User: The target is a helix-turn-helix domain protein from Acididesulfobacillus acetoxydans, possibly just one domain of it, and the binder is a nanobody.

Target: MDSVGQLLAQLREEKGLSQAELAKLVGTTANHICDLERGKPGSIALLAKLAVVLDVPLEEVWLRGNRPEP

Starting nanobody: QVKLEESGGGLVQAGGSLRLSCAASERLSDDYNAAWFRQAPGAEREFVAVILSIDDFTYYADSVKGRFTISRDNAKVTVYLQMNNLKREDTAVYFCAVTRGYIRLRRPSYFDYWGQGTQVTVSS

In silico complex, binder last:
Amino acid sequence: MDSVGQLLAQLREEKGLSQAELAKLVGTTANHICDLERGKPGSIALLAKLAVVLDVPLEEVWLRGNRPEP
Amino acid sequence: QVKLEESGGGLVQAGGSLRLSCAASERLSDDYNAAWFRQAPGAEREFVAVILSIDDFTYYADSVKGRFTISRDNAKVTVYLQMNNLKREDTAVYFCAVTRGYIRLRRPSYFDYWGQGTQVTVSS
Repeated sequence: MDSVGQLLAQLREEKGLSQAELAKLVGTTANHICDLERGKPGSIALLAKLAVVLDVPLEEVWLRGNRPEP
Repeated sequence: QVKLEESGGGLVQAGGSLRLSCAASERLSDDYNAAWFRQAPGAEREFVAVILSIDDFTYYADSVKGRFTISRDNAKVTVYLQMNNLKREDTAVYFCAVTRGYIRLRRPSYFDYWGQGTQVTVSS
């Protein structure tokens, strides 16, 4: 079972980035990245930056994290 | 219908600089993301840089990081690419593109509007 947080962690590791390195790229803290990977919600702004850095559709990341509608 | 026109390309010696401009036919709404891509002869169009509508966040291909800077004006009519310390490998046609979505913004197939391209040639 893949949550948004599990997907983010998987993609980050595939690109060879630590949580701290990813945090630096998007302008946040390593703890914040850790929280996102553990399933806490993220702002649309942060998720958009992560989507660019990790080369994934924001729709896949944002919709899974928010689950507002199909 | 957004129309884009690139300018600022040309012939430059290695180590030199160029500034590319991409003018939109009308002011873009606040939710447009802008990017530069380039294509060398016989190659696929490759990602160079993107600037997001959100926070003006920028991201660069590894090959240009530290040498190129994407920016845009406050009216969001013009997108720029400042290219410093140019190398022969930077020779390509450079395209600007815009889209309102956030679907794979490092992939050219996901951008809605494109310019016709401007040639940059770096001589050795």

Where do they meet?

Reply: The nanobody's CDR2 and CDR3 loops cover a helical surface of the target, including A48, K49, V52 and V53, and the adjoining loop from D55 to P57. Numbering is sequential along each chain, with no antibody scheme. None of these binders has been made or tested; structures and outcomes alike are computed.

User: The first step is F57L/R107L in the nanobody. What happens?

Reply: F57, in CDR2, rests against target V26, K49 and V53, while R107, in CDR3, forms a salt bridge with target D55. The variant is predicted to bind far worse, so the starting design stays. No reliable pose emerges. Losing the ring, the charge or both could be responsible.

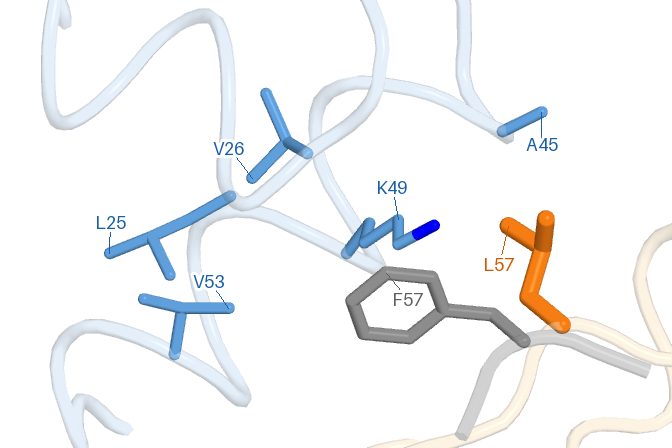
F57L near target V26, K49 and V53, with the old side chain gray, the new one orange and target residues blue. These views use one predicted model apiece and draw its polar contacts as dashes; a bond that most other predictions lack is treated as absent in the text.

User: What about S29F?

Reply: S29, in CDR1, has no stable contact with the target. Computed binding is about the same, and the replacement is dropped. Binder I103 picks up target E59, but the phenylalanine itself finds no lasting partner.

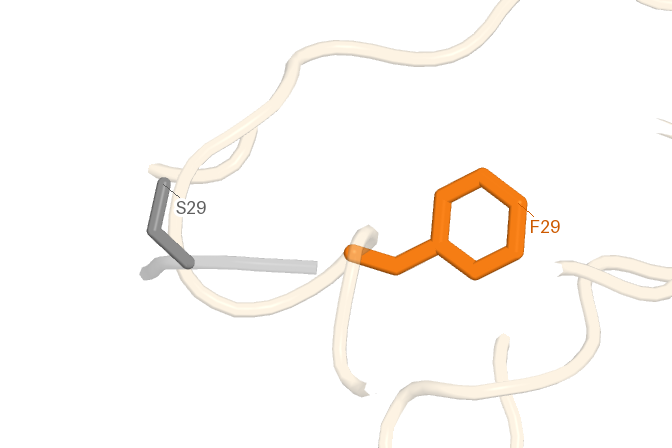
S29F, with the old binder superimposed on the new pose and no target residue close enough to draw.

User: And L28S, next door?

Reply: L28 also lies off the interface. The variant ranks about level with the starting design, which remains in place. Serine stays clear of the target too, and binder R106 loses a hydrogen bond to the backbone of target V52 at no apparent cost.

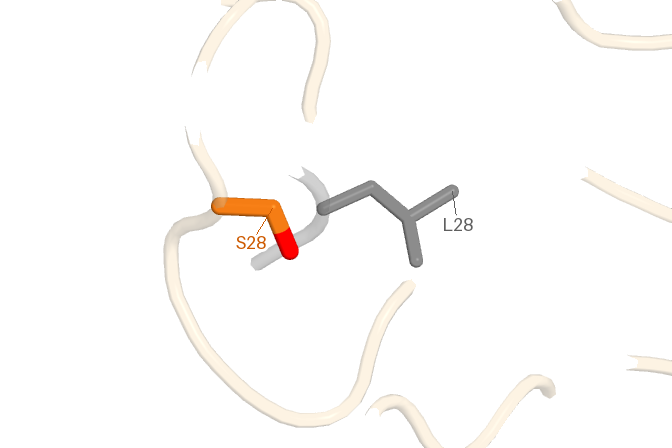
L28S, with no target residue within drawing range.

User: How does S29L/I103G fare?

Reply: S29 has no regular partner, whereas I103, in CDR3, leans on target P57. The pair is predicted to boost binding and becomes the best design so far. L29 remains unengaged, and G103 only grazes target V56, P57 and L58. Binder F57 gains contact with target V52, and binder R104 with target V56. Removing a branched side chain may let CDR3 settle more comfortably, though this step cannot separate the two replacements.

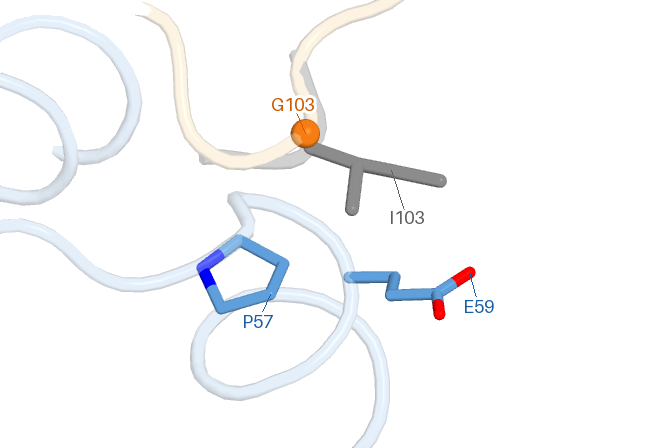
I103G beside target P57 and E59.

User: From there, what does G103V/R107H do?

Reply: G103 skims the target loop, and R107 pairs with target D55. Computed binding goes down, and neither replacement is kept. V103 meets target P57, while H107 touches and hydrogen-bonds to target D55 in place of the salt bridge. Binder L52 gains target A48, but binder F57 loses target V52. Either the added bulk or the lost charge might explain the decline.

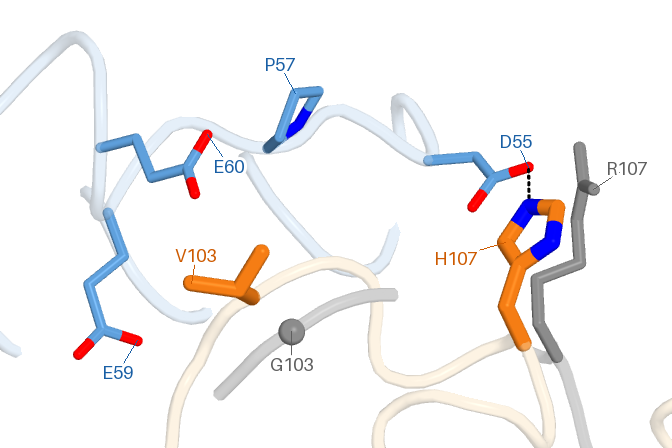
G103V/R107H with target D55, P57, E59 and E60.

User: What comes of Y102W?

Reply: Y102, in CDR3, lies against target A48 and L58, and its backbone hydrogen-bonds to that of L58. This replacement is expected to enhance affinity, so it joins S29L/I103G in the best design so far. Tryptophan keeps the same partners and the backbone bond. Its larger ring plausibly covers these nonpolar residues more fully.

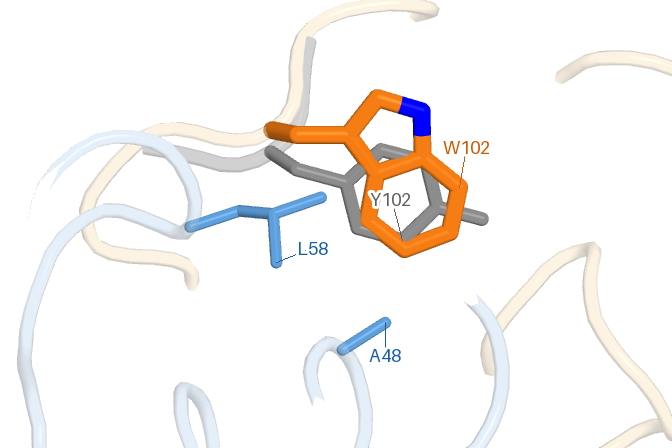
Y102W next to target A48 and L58.

User: Does D31S change anything?

Reply: D31, in CDR1, makes no persistent target contact. Predicted binding is essentially unchanged, and aspartate stays. Serine does not engage the target either, so the charge here seems to matter little.

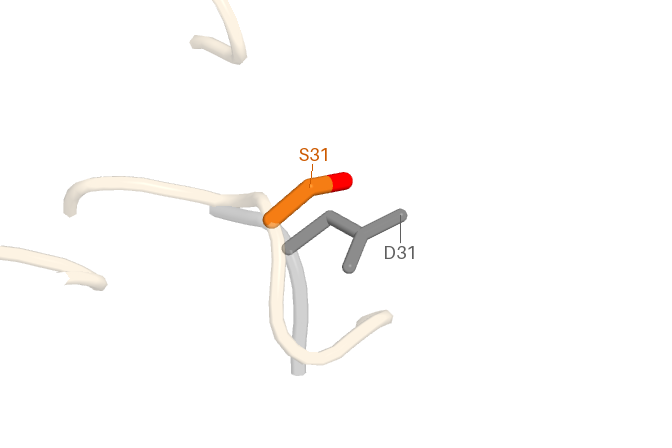
D31S, with no target residue near enough to show.

User: What about Y59N/G103A?

Reply: Y59, in CDR2, covers target V52 and V53, and G103 brushes the target loop. The combination ranks far lower and is discarded. N59 still reaches both valines, A103 lightly touches target V56 through E59, and binder R104 loses target V56. A small polar amide is probably a poor cover for valines, but alanine may also disturb CDR3.

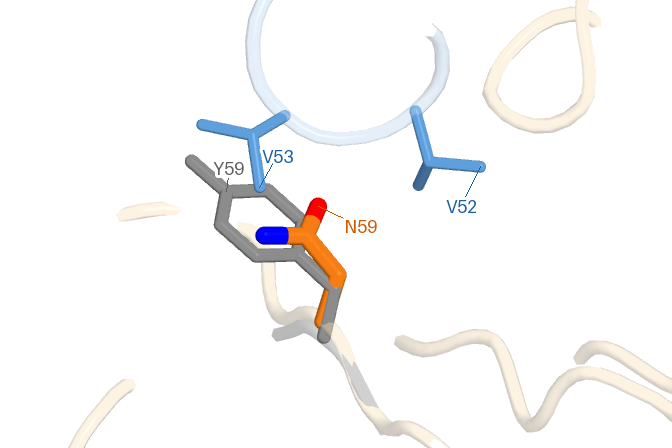
Y59N beside target V52 and V53.

User: And S109E?

Reply: S109 belongs to CDR3 but has no consistent target contact. Expected affinity holds about steady, and the replacement is not adopted. Glutamate finds no partner either, which probably explains the indifference.

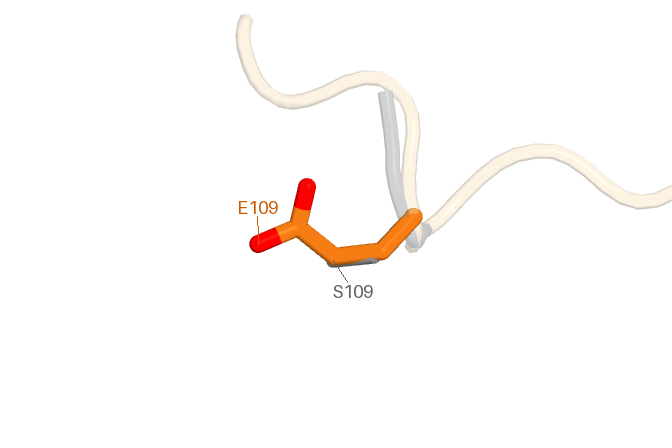
S109E, with no target residue close enough to appear.

User: How does R106Y do?

Reply: R106, in CDR3, lies along target V52 and D55, near the similarly charged target K15. Computed binding goes down sharply, so arginine stays. Tyrosine keeps the V52 and D55 contacts and adds hydrogen bonds to the backbone of target V52 and V53. However, binder R104 loses target V56, and binder L105 loses target V52. Arginine's long, flexible chain may suit this spot better than a rigid ring that unsettles its neighbors.

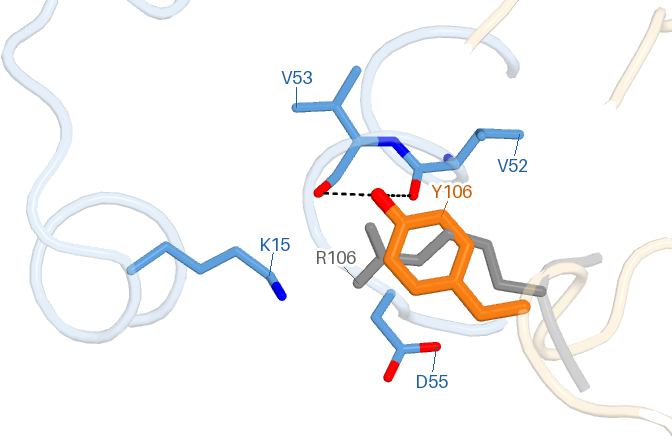
R106Y among target K15, V52, V53 and D55.

User: What happens with G103I?

Reply: G103 has only glancing contact with target V56, P57 and L58. Restoring isoleucine is predicted to diminish binding greatly, and glycine is retained. I103 again presses on target P57. This isolates position 103 and suggests that glycine drove the earlier gain from S29L/I103G. Its small size or backbone freedom may help, consistent with the lower ranks of the variants containing valine or alanine here.

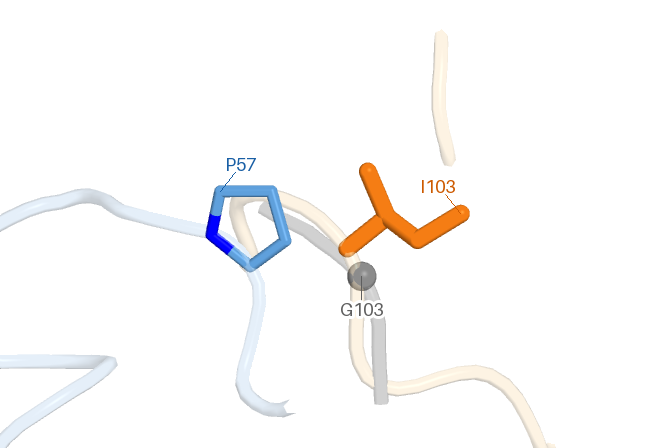
G103I next to target P57.

User: And F57E?

Reply: In the best design so far, F57 nestles among target L25, V26, K49, V52 and V53. The variant is predicted to bind much worse and is set aside. Its placement on the target is uncertain, so no new contacts can be described. Although K49 offers an opposite charge, the patch is mostly nonpolar and likely needs the ring.

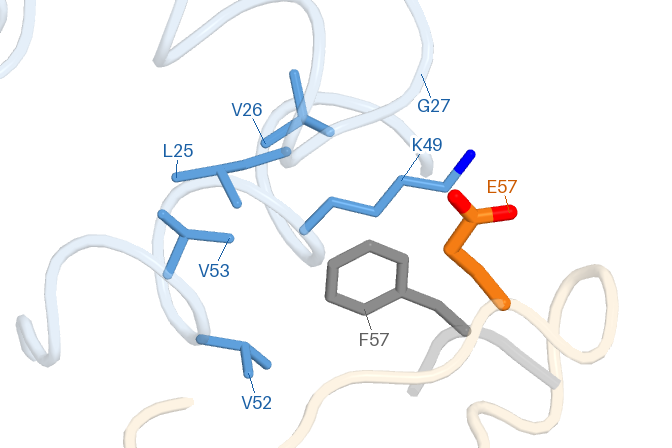
F57E with target L25, V26, G27, K49, V52 and V53.

User: What does R104Q do?

Reply: R104, in CDR3, forms a salt bridge with target D55, hydrogen-bonds to its backbone and rests on target V56 and P57. This replacement is expected to reduce affinity and is not carried forward. Glutamine preserves the backbone bond and touches all three residues, but it cannot form the salt bridge, which is the likely cost.

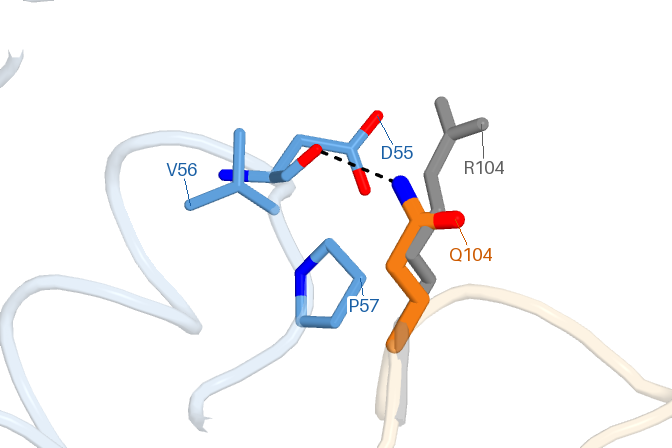
R104Q beside target D55, V56 and P57.

User: How about R106T?

Reply: R106 contacts target V52 and D55, with target K15 nearby. The variant ranks lower, leaving the best design so far unchanged. Threonine scarcely reaches V52 or D55. As with tyrosine, removing the positive charge near K15 brings no net benefit, suggesting that arginine's reach and flexibility outweigh any repulsion.

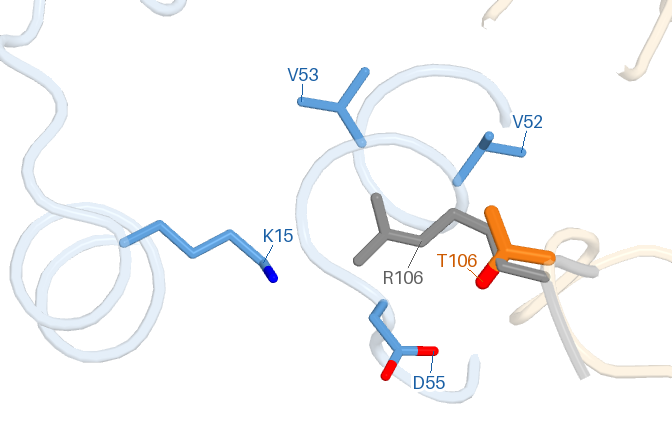
R106T with target K15, V52, V53 and D55.

User: What is the outcome of R104H?

Reply: R104 holds target D55 by both charge and backbone, and lies over target V56 and P57. Histidine is predicted to bind worse, so arginine remains. H104 keeps the backbone bond and the V56 and P57 contacts but, being shorter and mostly uncharged, lacks the salt bridge. Together with glutamine, this points to a need for positive charge.

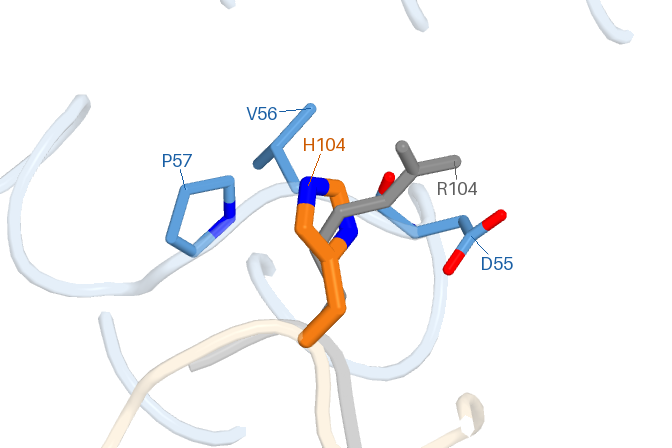
R104H near target D55, V56 and P57.

User: And F57D?

Reply: F57 spans target L25, V26, K49, V52 and V53. Computed binding drops steeply, and phenylalanine is kept. The complex has no dependable pose. As with glutamate, a carboxylate is probably costly to bury on this greasy patch and cannot cover it as a ring does.

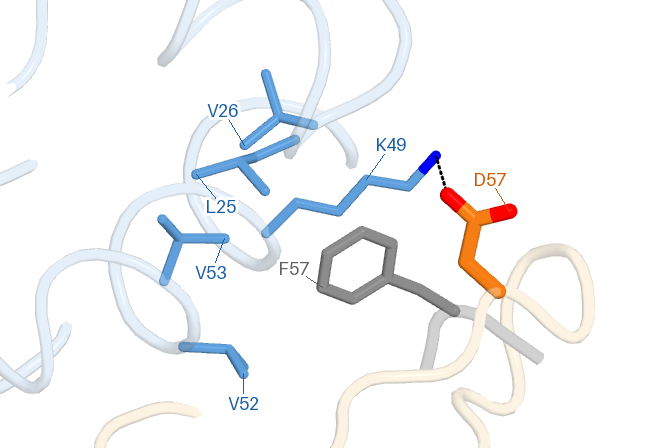
F57D with target L25, V26, K49, V52 and V53.

User: Which design is best overall, and what does this target want?

Reply: The best carries S29L/Y102W/I103G. It is predicted to bind far better than the starting nanobody, with moderate confidence in the modelled interface.

Final nanobody: QVKLEESGGGLVQAGGSLRLSCAASERLLDDYNAAWFRQAPGAEREFVAVILSIDDFTYYADSVKGRFTISRDNAKVTVYLQMNNLKREDTAVYFCAVTRGWGRLRRPSYFDYWGQGTQVTVSS

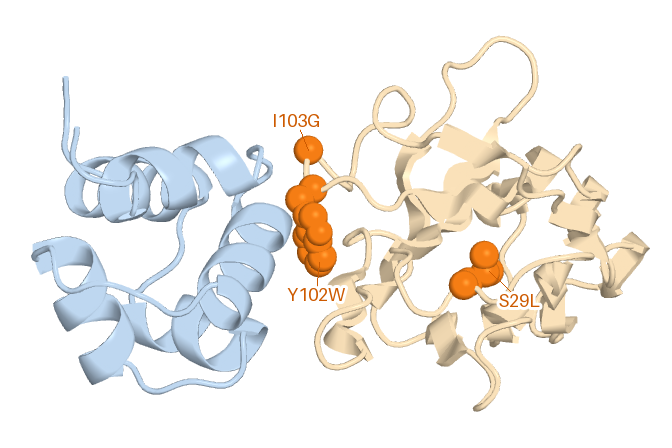
The whole final complex, with the target pale blue, the binder pale orange and side chains that differ from the start as orange spheres.

The predictions favor aromatic cover for the target's nonpolar surface: binder F57 on the patch around target V26 and V53, binder W102 on target A48 and L58, and probably binder Y59 on target V52 and V53. In CDR3, they favor glycine at 103, arginine at 104 to pair with target D55, and a long, flexible arginine at 106. Binder R107 also pairs with target D55, though it is never changed alone. Binder L52, I54, D55 and L105 make contacts, including a salt bridge from binder D55 to target K49, but no step varies them.

The replacements tried at binder positions 28, 29, 31 and 109 appear to offer little. The predictions argue against acidic residues at binder position 57, bulk at 103, loss of charge at 104, and a ring or short side chain at 106, even when the replacement adds hydrogen bonds.